User: The target is a DNA alkylation repair protein from bacteria.
Target sequence: MKEILKTYIDKDYKAFHERLVFTKYEILGIRSNILKDYAKNLQKENKFDEFFQNFLKDEKFYEYLQLIAYGINYEKDYQKALDYTKKYLNFVDNWANCDTLVPKSFKNKDLKPLANELISSKHTYKIRFGILCFMKFITPNEGLKIVFDIKSDEYYINMARAWYFQVMMVKDFNLTYNFLSANKLDVTTLKMTLQKCRDSFRISKENKEKLKFLIQIL
Starting binder sequence: DEFVRIFIRILKRNGITNKKVAKKAIEKFASYFGDLDDEFVKQSQIDMYSQVLIEMAKEELAQ

Computed backbone of the complex, before any changes:
């Protein structure tokens, strides 16, 4: 299994990825489409669980975590995907392994219990994944205060909070704007939020202009 | 399409306005960005990859 993946090692892609990701794992330089196809075949052949358990014994390669995330994404059984997700997140030390995890079986499920558990952790990427759950599966009425109250000095947590508020501006601009007018984010996170909003094609020019007043309230 | 517009804006606000340099950097970056189907993952990875896009454009400009 590992031997076949070695034939796809691309030194230039490895060098590119090493600029982006700070991780204790060894980056091999294997492109995402190769890892996706491999994970899909493991699921089709009922060999994914074995691959995951073997990784837990070795814990060596960054791309094996990516492959595991894709395998969880293809897992059709919600409870299995949930159990795998909790185990997988224990090994995540970077934003890329975290954000690759997008389980298809989570669609139309109540993720509030998982999200609340994860944001109560001390683990940066459990908190980040919990924020992403609020972003995708939970209404702004329920999530705005919770995500606002996540206090951290971690860049990748506050970037996820900024991203969360930008998505809530797309879903319900007035509610989110009124919330951030009344609840003051730290300057760094607010600036990241506003830049994400300016870069969005899904927020009107009128609403982008209104956002300028949020920076003035600081 | 949308992603190319975002890349151009990111480069411009980082002082990279030369269209030939921007085009080369975006083309090289796109060869690594991959074909991502999930809108959510695409948006997240653009935000993280933009730092490298800026670096690649500066390298191209220095030639």
């Amino acid at each position: 299994m590992k031997e076949i993946l070695k034939t796809y090692i691309d030194k230039d892609y490895k060098a590119f990825h090493e600029r982006l990701v700070f991780t204790k794992y060894e980056i091999l330089g294997i492109r995402s489409n190769i890892l996706k196809d491999y994970a899909k075949n493991l699921q089709k052949e009922n060999k994914f669980d074995e691959f995951f358990q073997n990784f837990l014994k070795d814990e060596k390669f960054y791309e094996y975590l990516q492959l595991i995330a894709y395998g969880i994404n293809y897992e059709k059984d919600y409870q299995k995907a949930l159990d795998y997700t909790k185990k997988y997140l224990n090994f995540v030390d970077n934003w890329a392994n975290c954000d690759t995890l997008v389980p298809k079986s989570f669609k139309n499920k109540d993720l509030k219990p998982l999200a609340n558990e994860l944001i109560s952790s001390k683990h940066t990427y459990k908190i980040r994944f919990g924020i992403l759950c609020f972003m995708k599966f939970i209404t702004p009425n329920e999530g705005l205060k919770i995500v606002f109250d996540i206090k951290s000095d971690e860049y990748y947590i506050n970037m996820a909070r900024a991203w969360y508020f930008q998505v809530m501006m797309v879903k319900d601009f007035n509610l989110t704007y009124n919330f951030l007018s009344a609840n003051k984010l730290d300057v760094t996170t607010l600036k990241m939020t506003l830049q994400k909003c300016r870069d969005s094609f899904r927020i009107s020019k009128e609403n982008k202009e209104k956002l300028k007043f949020l920076i003035q309230i600081l | 399409d949308e992603f190319v517009r975002i890349f151009i804006r990111i480069l411009k606000r980082n002082g990279i306005t030369n269209k030939k340099v921007a085009k080369k950097a975006i083309e090289k970056f796109a060869s690594y960005f991959g074909d991502l189907d999930d809108e959510f993952v695409k948006q997240s990875q653009i935000d993280m990859y933009s730092q490298v896009l800026i670096e690649m454009a500066k390298e191209e400009l220095a030639q």
Both the structures and the verdicts on binding discussed here come from computed models of the complex and how well their interfaces score, not from measurements. The first step combines E2D and R13Q, both in the binder's first helix. What do they do?

Model: Together they are predicted to be damaging, so the parent sequence stays as it was. Binder Glu2 packs on target Phe201, and the shorter Asp2 still does. Binder Arg13 packs on target Gln195 and forms a salt bridge with target Asp199; Gln13 holds neither contact steadily. A likely reason is that uncharged glutamine cannot pair with the aspartate's negative charge, though the two mutations were not separated.

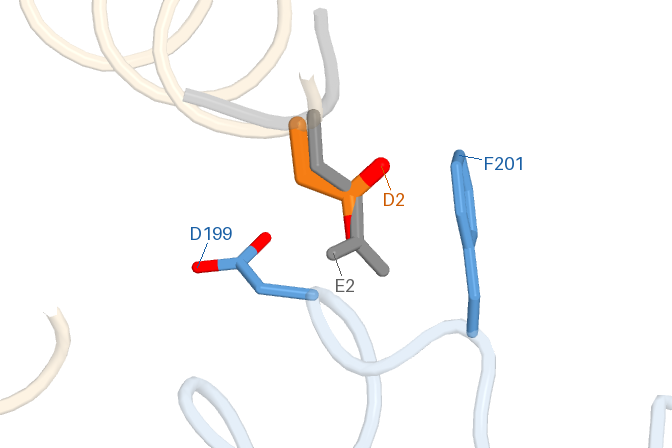
E2D, with the old side chain in gray, the new one in orange and target residues Asp199 and Phe201 in blue. Dashes in these pictures mark polar contacts in a single prediction; a bond that most other predictions lack is treated as absent in the text.

User: The next step pairs F7L in the first helix with Q45M in the third. Do they help?

Model: This pair is predicted to be advantageous, and both mutations enter the parent sequence. The contacts don't clearly say why. Binder residue 7 has no steady target contact as Phe or Leu. Gln45 only grazes target Trp95, and Met45 makes no lasting contact in this model. Elsewhere, binder Arg9 gains a side-chain hydrogen bond to the backbone of target Arg198, while the salt bridge from binder Glu59 to target Arg19 disappears.

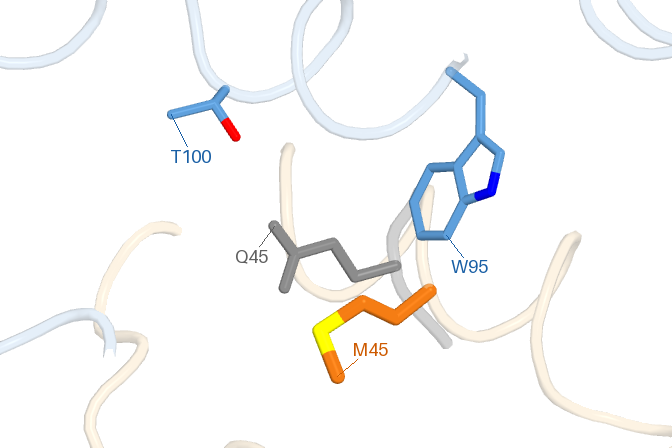
Q45M near target residues Trp95 and Thr100.

User: Now R9M in the first helix and V52M in the third. Arg9 sits close to target Lys208, so does losing its charge matter?

Model: The combination is predicted to be damaging, and neither mutation is kept. Arg9's side chain hydrogen-bonds to the backbone of target Arg198 and Ser200 and packs on Asp199 and Phe201. Met9 keeps the packing but cannot make the hydrogen bonds, which may be part of the cost despite the relief from Lys208's like charge. Met52 still reaches target Phe16 and Leu20 and adds Arg19, so its contacts show no obvious fault.

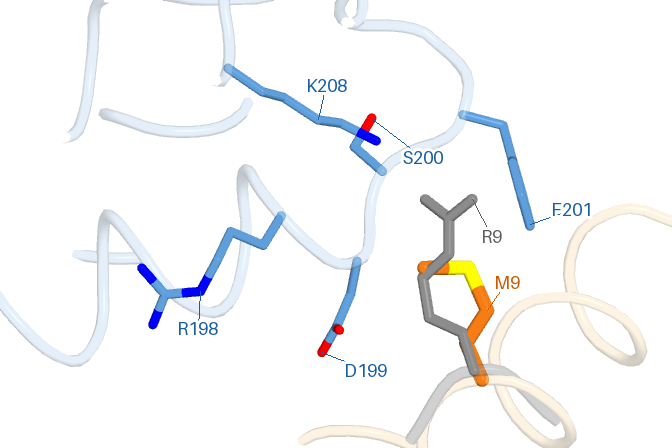
R9M beside target residues Arg198, Asp199, Ser200, Phe201 and Lys208.

User: What about E2F in the first helix together with M48A in the third?

Model: These too are predicted to be damaging, and the parent sequence is unchanged. Binder Glu2 now pairs with target Arg202 through a salt bridge; Phe2 packs on Arg202 and Phe201 but has no charge to offer. Met48 packs on target Trp95, Tyr156 and Met159, whereas the smaller Ala48 touches only Trp95. Lost charge pairing and lost packing are both plausible reasons, and the step can't rank them.

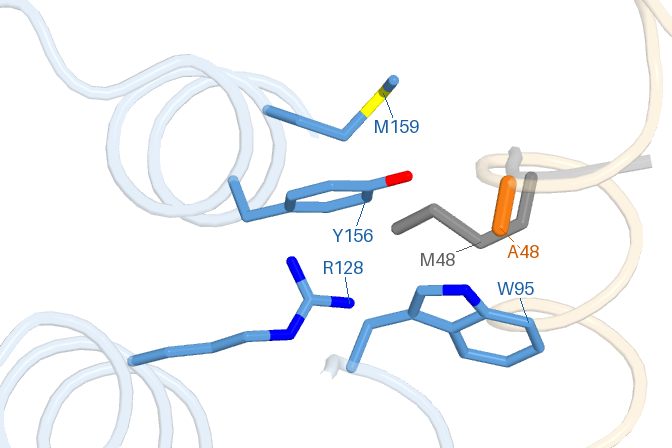
M48A among target residues Trp95, Arg128, Tyr156 and Met159.

User: Next, R5M and R9W, both in the first helix. Does an aromatic side chain work at position 9?

Model: It appears to be tolerated: the prediction hardly moves, and the parent sequence is retained. Met5 packs on target Phe201 just as Arg5 does. Trp9 gives up the hydrogen bonds to the backbone of target Arg198 and Ser200 and the packing on Phe201, but it hydrogen-bonds to Asp199 and still packs there. That remaining contact may partly make up for the losses.

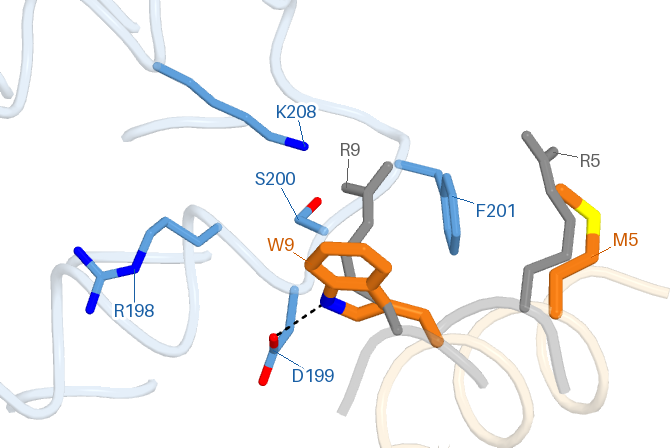
R9W and R5M near target residues Arg198, Asp199, Ser200, Phe201 and Lys208.

User: The following step makes two acidic residues greasy: D38I in the loop before the third helix, and D47I within that helix. How do they fare?

Model: They are predicted to be strongly damaging, and both are dropped. In the parent sequence, binder Asp38 packs on target Val102, while Asp47 packs on Met159 and forms a salt bridge with Lys196. Isoleucine cannot form that salt bridge. Beyond this, the modelled complex is too uncertain for its new contacts to be read, so the damage can't be assigned to either position.

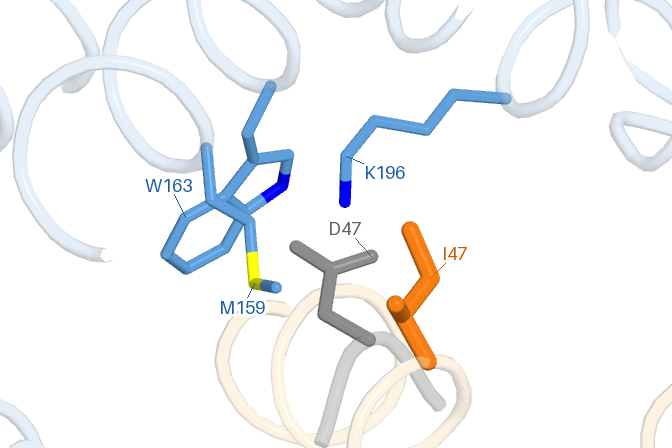
D47I near target residues Met159, Trp163 and Lys196.

User: Then come S44Y and M48I, one helical turn apart in the third helix. Is there room for a tyrosine at 44?

Model: Probably not; the pair is predicted to be strongly damaging, and the parent sequence stands. Binder Ser44 is small, hydrogen-bonds to target Asp99 and packs on Asp99 and Trp163. Tyrosine is far bulkier and may not fit in so close a spot. M48I changes the contact with target Trp95, Tyr156 and Met159 at the same time, and with no reliable model of the new complex, its share is unknown.

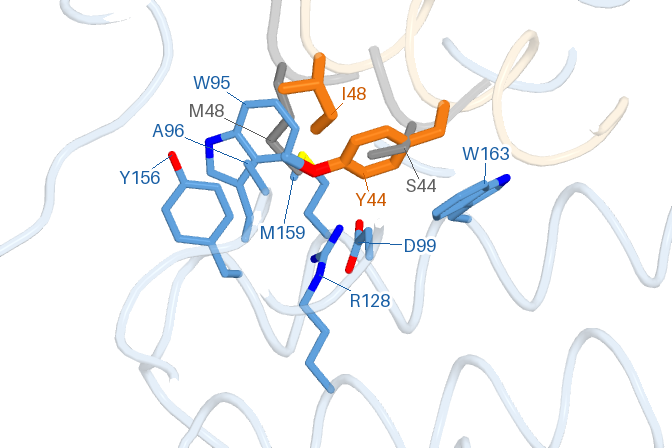
S44Y and M48I among target residues Trp95, Ala96, Asp99, Arg128, Tyr156, Met159 and Trp163.

User: What if positive charge goes into both ends of the interface, with I6R in the first helix and Y49K in the third?

Model: That is predicted to be strongly damaging, and neither is carried forward. The contacts look deceptively healthy: Arg6 still packs on target Phe201, as Ile6 does, and Lys49 packs on Leu20 and Trp95, as Tyr49 does, while adding a hydrogen bond to Leu20's backbone. One inference is that swapping neutral, largely greasy side chains for charged ones costs more than those contacts return.

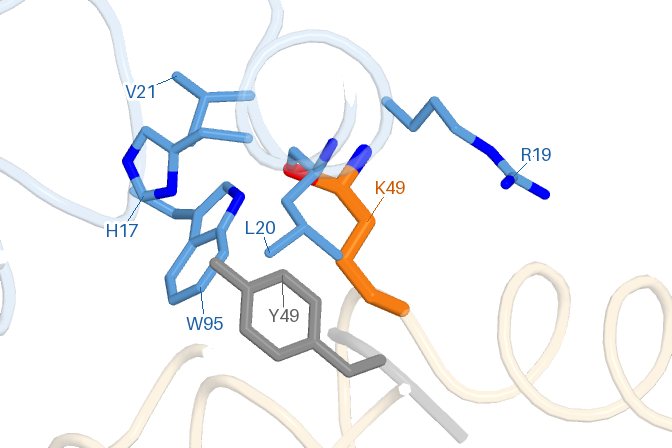
Y49K near target residues His17, Arg19, Leu20, Val21 and Trp95.

User: The next step joins F33L in the second helix with F40W in the third. What happens?

Model: The two are predicted to be advantageous together, and both join the parent sequence. Binder Phe33 packs on target Phe16, and Leu33 gives that up for a glancing touch on Ser32. Phe40 packs on target Met135, Lys136 and Trp163; Trp40 keeps all three and adds Val167. The wider contact at 40 may help, but the step does not isolate it from F33L.

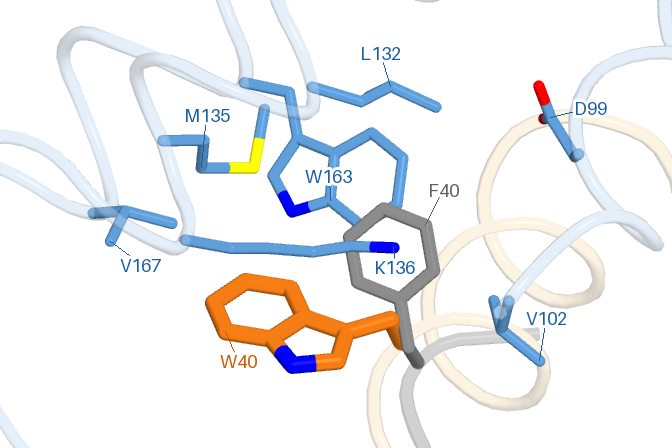
F40W among target residues Asp99, Val102, Leu132, Met135, Lys136, Trp163 and Val167.

User: Next are R13V in the first helix and V52W in the third. Can position 52 take a much larger side chain?

Model: The prediction is strongly damaging for this pair, so the parent sequence keeps Arg13 and Val52. Val13 loses the packing on target Gln195 and the salt bridge with Asp199. Trp52 still packs on Phe16 but no longer on Leu20, perhaps because it is too large for the space valine fills. Binder Arg9 and Val41 also lose contacts, with Ser200's backbone and Val102 respectively.

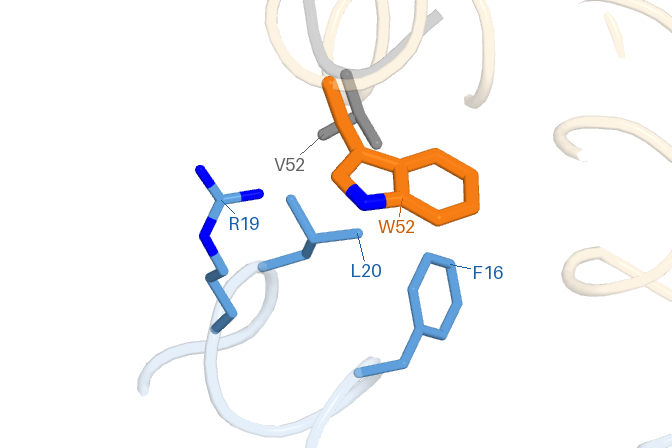
V52W near target residues Phe16, Arg19 and Leu20.

User: Position 44 changes again, this time as S44F alongside M45V. Does a ring without the hydroxyl do any better?

Model: No, this step is also predicted to be strongly damaging, and it is set aside. Phenylalanine cannot replace Ser44's hydrogen bond to target Asp99, and like tyrosine it is much larger than serine, so crowding remains a reasonable inference. Met45, which now packs on target Trp95, becomes a shorter valine. The new complex is not modelled reliably enough to show where either side chain ends up.

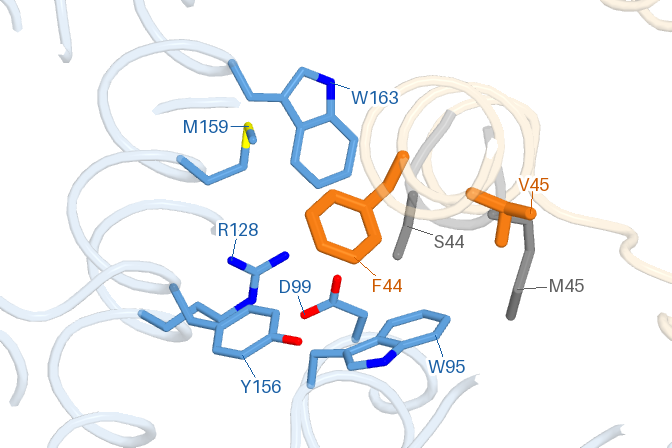
S44F and M45V among target residues Trp95, Asp99, Arg128, Tyr156, Met159 and Trp163.

User: Now R13Y in the first helix and D47M in the third, which remove two salt bridges at once. Is that costly?

Model: Surprisingly, it is predicted to be tolerated, with essentially no net change, and the parent sequence is kept. Arg13's contacts with target Gln195 and Asp199 give way to Tyr13 packing on Arg198. Asp47 loses its salt bridge with Lys196, but Met47 packs on Lys196, Met159 and Trp163. New packing may offset the lost charge pairs, so neither salt bridge looks indispensable.

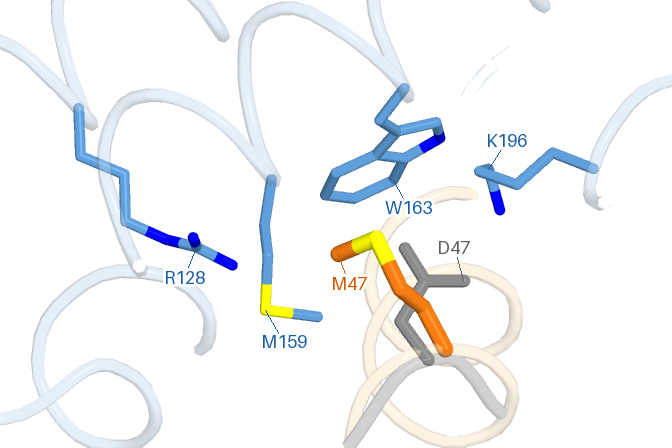
D47M near target residues Arg128, Met159, Trp163 and Lys196.

User: The next step is R13N with Y49R. Asparagine is polar, and arginine is long, so do they hold on?

Model: They don't: the pair is predicted to be strongly damaging and is not adopted. Asn13 keeps a hydrogen bond to target Asp199 but not the salt bridge. Arg49 still packs on Leu20 and Trp95, yet loses Tyr49's packing on Phe16 and its hydrogen bond to His17. As with lysine, a charged side chain may suit this spot less well than a neutral aromatic one. Salt bridges gained elsewhere, from binder Glu39 to Arg202 and Glu59 to Arg19, don't rescue the prediction.

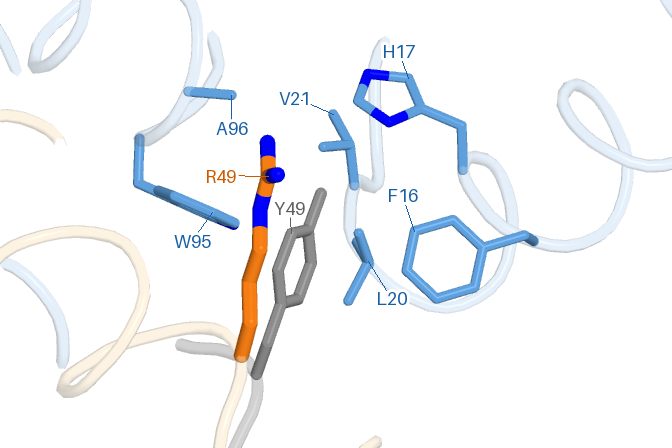
Y49R among target residues Phe16, His17, Leu20, Val21, Trp95 and Ala96.

User: Position 40 comes up again with W40Y, joined by K58R further along the third helix. What is the effect?

Model: Both are predicted to be advantageous as a pair, and they enter the parent sequence. Tyr40 gives up Trp40's contact with target Val167 but still packs on Met135, Lys136 and Trp163. Residue 58 has no steady target contact as Lys or Arg. A salt bridge also appears between binder Glu39 and target Arg202, which may contribute, though nothing here isolates its effect.

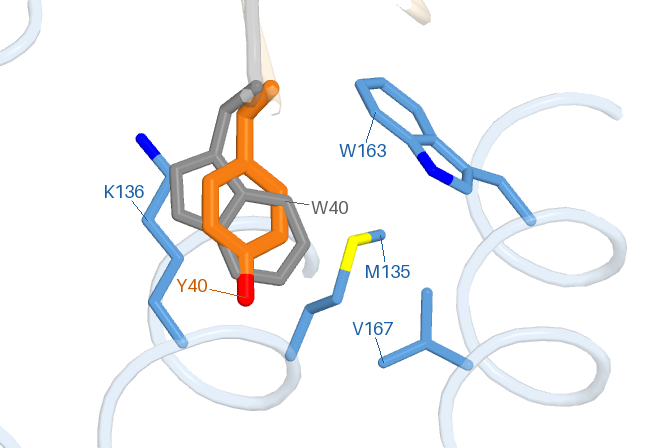
W40Y near target residues Met135, Lys136, Trp163 and Val167.

User: What do M45A and M56F do, both in the third helix?

Model: Little, it seems. They are predicted to be tolerated, and the parent sequence continues unchanged. Ala45 is too short to keep Met45's packing on target Trp95, while Phe56 packs on Phe16 much as Met56 does. One greasy side chain replacing another at 56 plausibly changes little, and the contact lost at 45 seems to carry modest weight here.

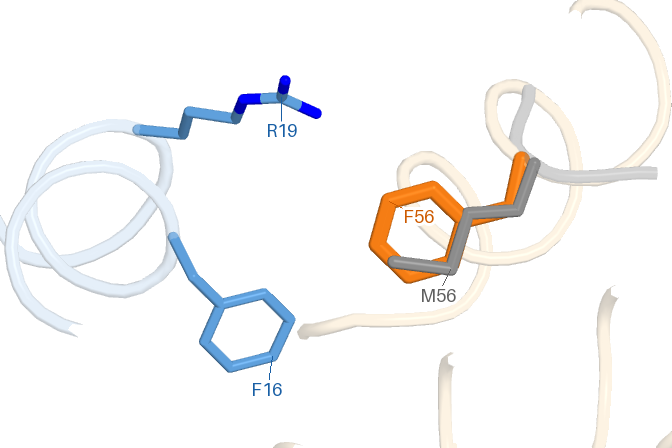
M56F beside target residues Phe16 and Arg19.

User: Tryptophan now returns in Y40W, next to V41M. Does it regain its earlier contacts?

Model: It makes even more of them, yet the step is predicted to be strongly damaging and is rejected. Trp40 packs on target Val102, Leu132, Met135, Lys136 and Trp163, and hydrogen-bonds to Asp99's backbone. Met41 shifts from Val102 to Asp99, and binder Asp38 loses Val102 too. The contacts don't explain so large a drop. Since an earlier parent sequence carried Trp40, V41M or the combination may be at fault.

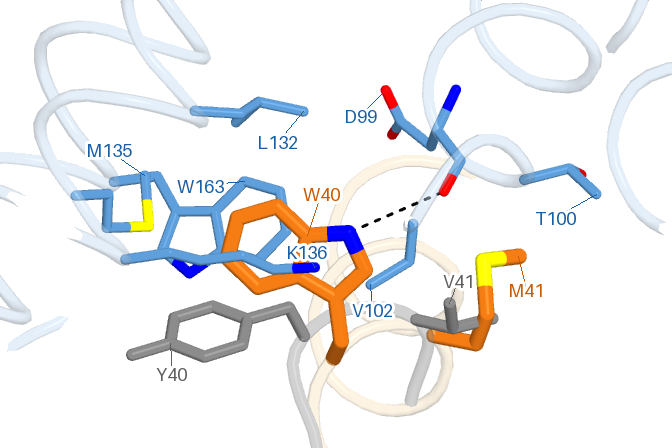
Y40W and V41M among target residues Asp99, Thr100, Val102, Leu132, Met135, Lys136 and Trp163.

User: Next, E2D is tried again, now with Y40I. Can a greasy side chain without a ring serve at 40?

Model: Not well, as far as this pair shows: it is predicted to be damaging, and the parent sequence keeps Glu2 and Tyr40. Ile40 packs on the same target residues, Met135, Lys136 and Trp163, but lacks an aromatic ring to set against Trp163, which may matter. Asp2 keeps the salt bridge with Arg202 but not the packing. Binder Asp38 gains a salt bridge with Lys136, while Glu39 loses its own with Arg202.

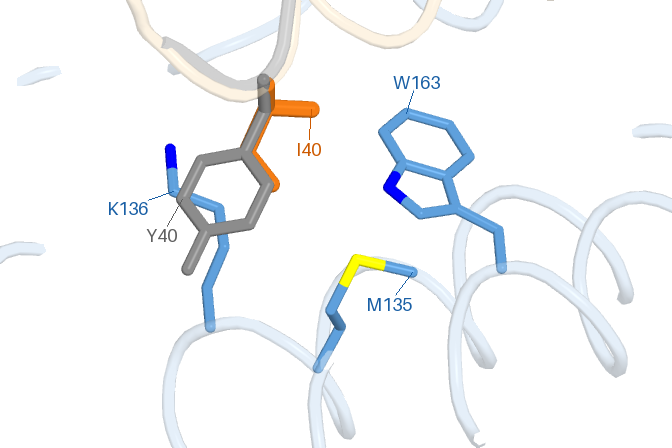
Y40I near target residues Met135, Lys136 and Trp163.

User: Then M48G and L53A trim two side chains in the third helix. What does that do?

Model: Trimming them is predicted to be advantageous, and both mutations are carried forward. Gly48 has no side chain, so Met48's packing on target Trp95, Tyr156 and Met159 all but vanishes. Residue 53 has no steady target contact before or after. Binder Ile10 gains packing on Asp199, Phe29 on Phe16, and Ser31 a hydrogen bond to Arg31, but Tyr49 loses its contacts with His17 and Trp95. This mixed tally doesn't explain the gain, especially as M48A came out worse alongside E2F.

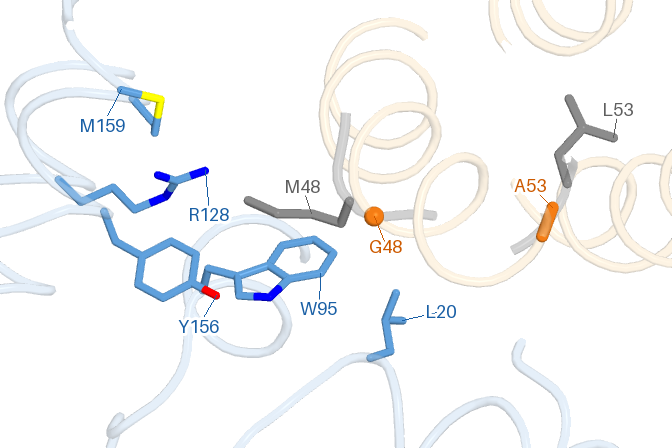
M48G and L53A near target residues Leu20, Trp95, Arg128, Tyr156 and Met159.

User: Where does that leave the design?

Model: That was the last step, and its product is the overall best. It carries F7L, F33L, F40Y, Q45M, M48G, L53A and K58R, and is predicted to be far better than the start, with a confidently modelled interface.
Final binder sequence: DEFVRILIRILKRNGITNKKVAKKAIEKFASYLGDLDDEYVKQSMIDGYSQVAIEMAREELAQ

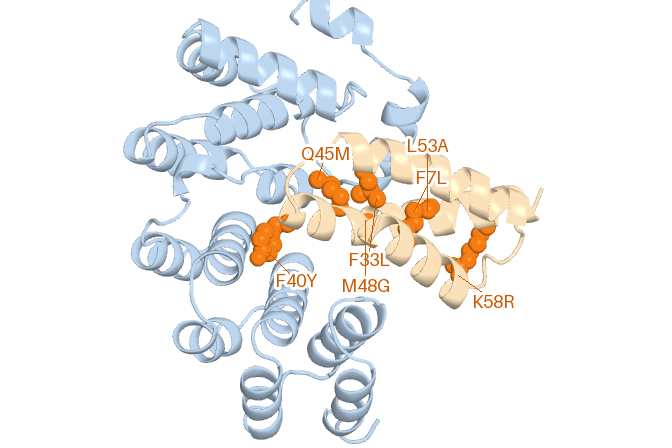
The whole final complex, with the target in pale blue, the binder in pale orange and the side chains that differ from the start as orange spheres.

User: So what does this target want from a binder?

Model: The predictions favor a third helix that is aromatic at two positions and small at another. Position 40 wants an aromatic side chain against target Met135, Lys136 and Trp163: Phe, Trp and Tyr all appear in successive parent sequences, while Ile came out worse in a pair. Position 49 favors Tyr against Phe16 and Leu20; both steps placing a positive charge there were strongly damaging. Position 44 favors small, polar Ser beside Asp99 and Trp163, and large rings are best avoided. Val suits position 52, next to Phe16, Arg19 and Leu20, better than Met or Trp did in their pairs.

On the first helix, Glu2 complements target Arg202, and Arg9 and Arg13 reach the stretch from Gln195 to Phe201. These charges look useful but not irreplaceable, since pairs containing R9W or R13Y were tolerated. Likewise, Asp47 matches Lys196, yet Met was tolerated there in a pair, whereas a pair with Ile failed badly.

Most of this keeps some doubt, because every step changed two residues. Position 48 is the clearest caution: Gly arrived with a gain, Ala and Ile with losses, and the contacts don't say why. More contacts did not reliably mean a better prediction, so a new side chain is best judged by its size and charge as well as by what it touches.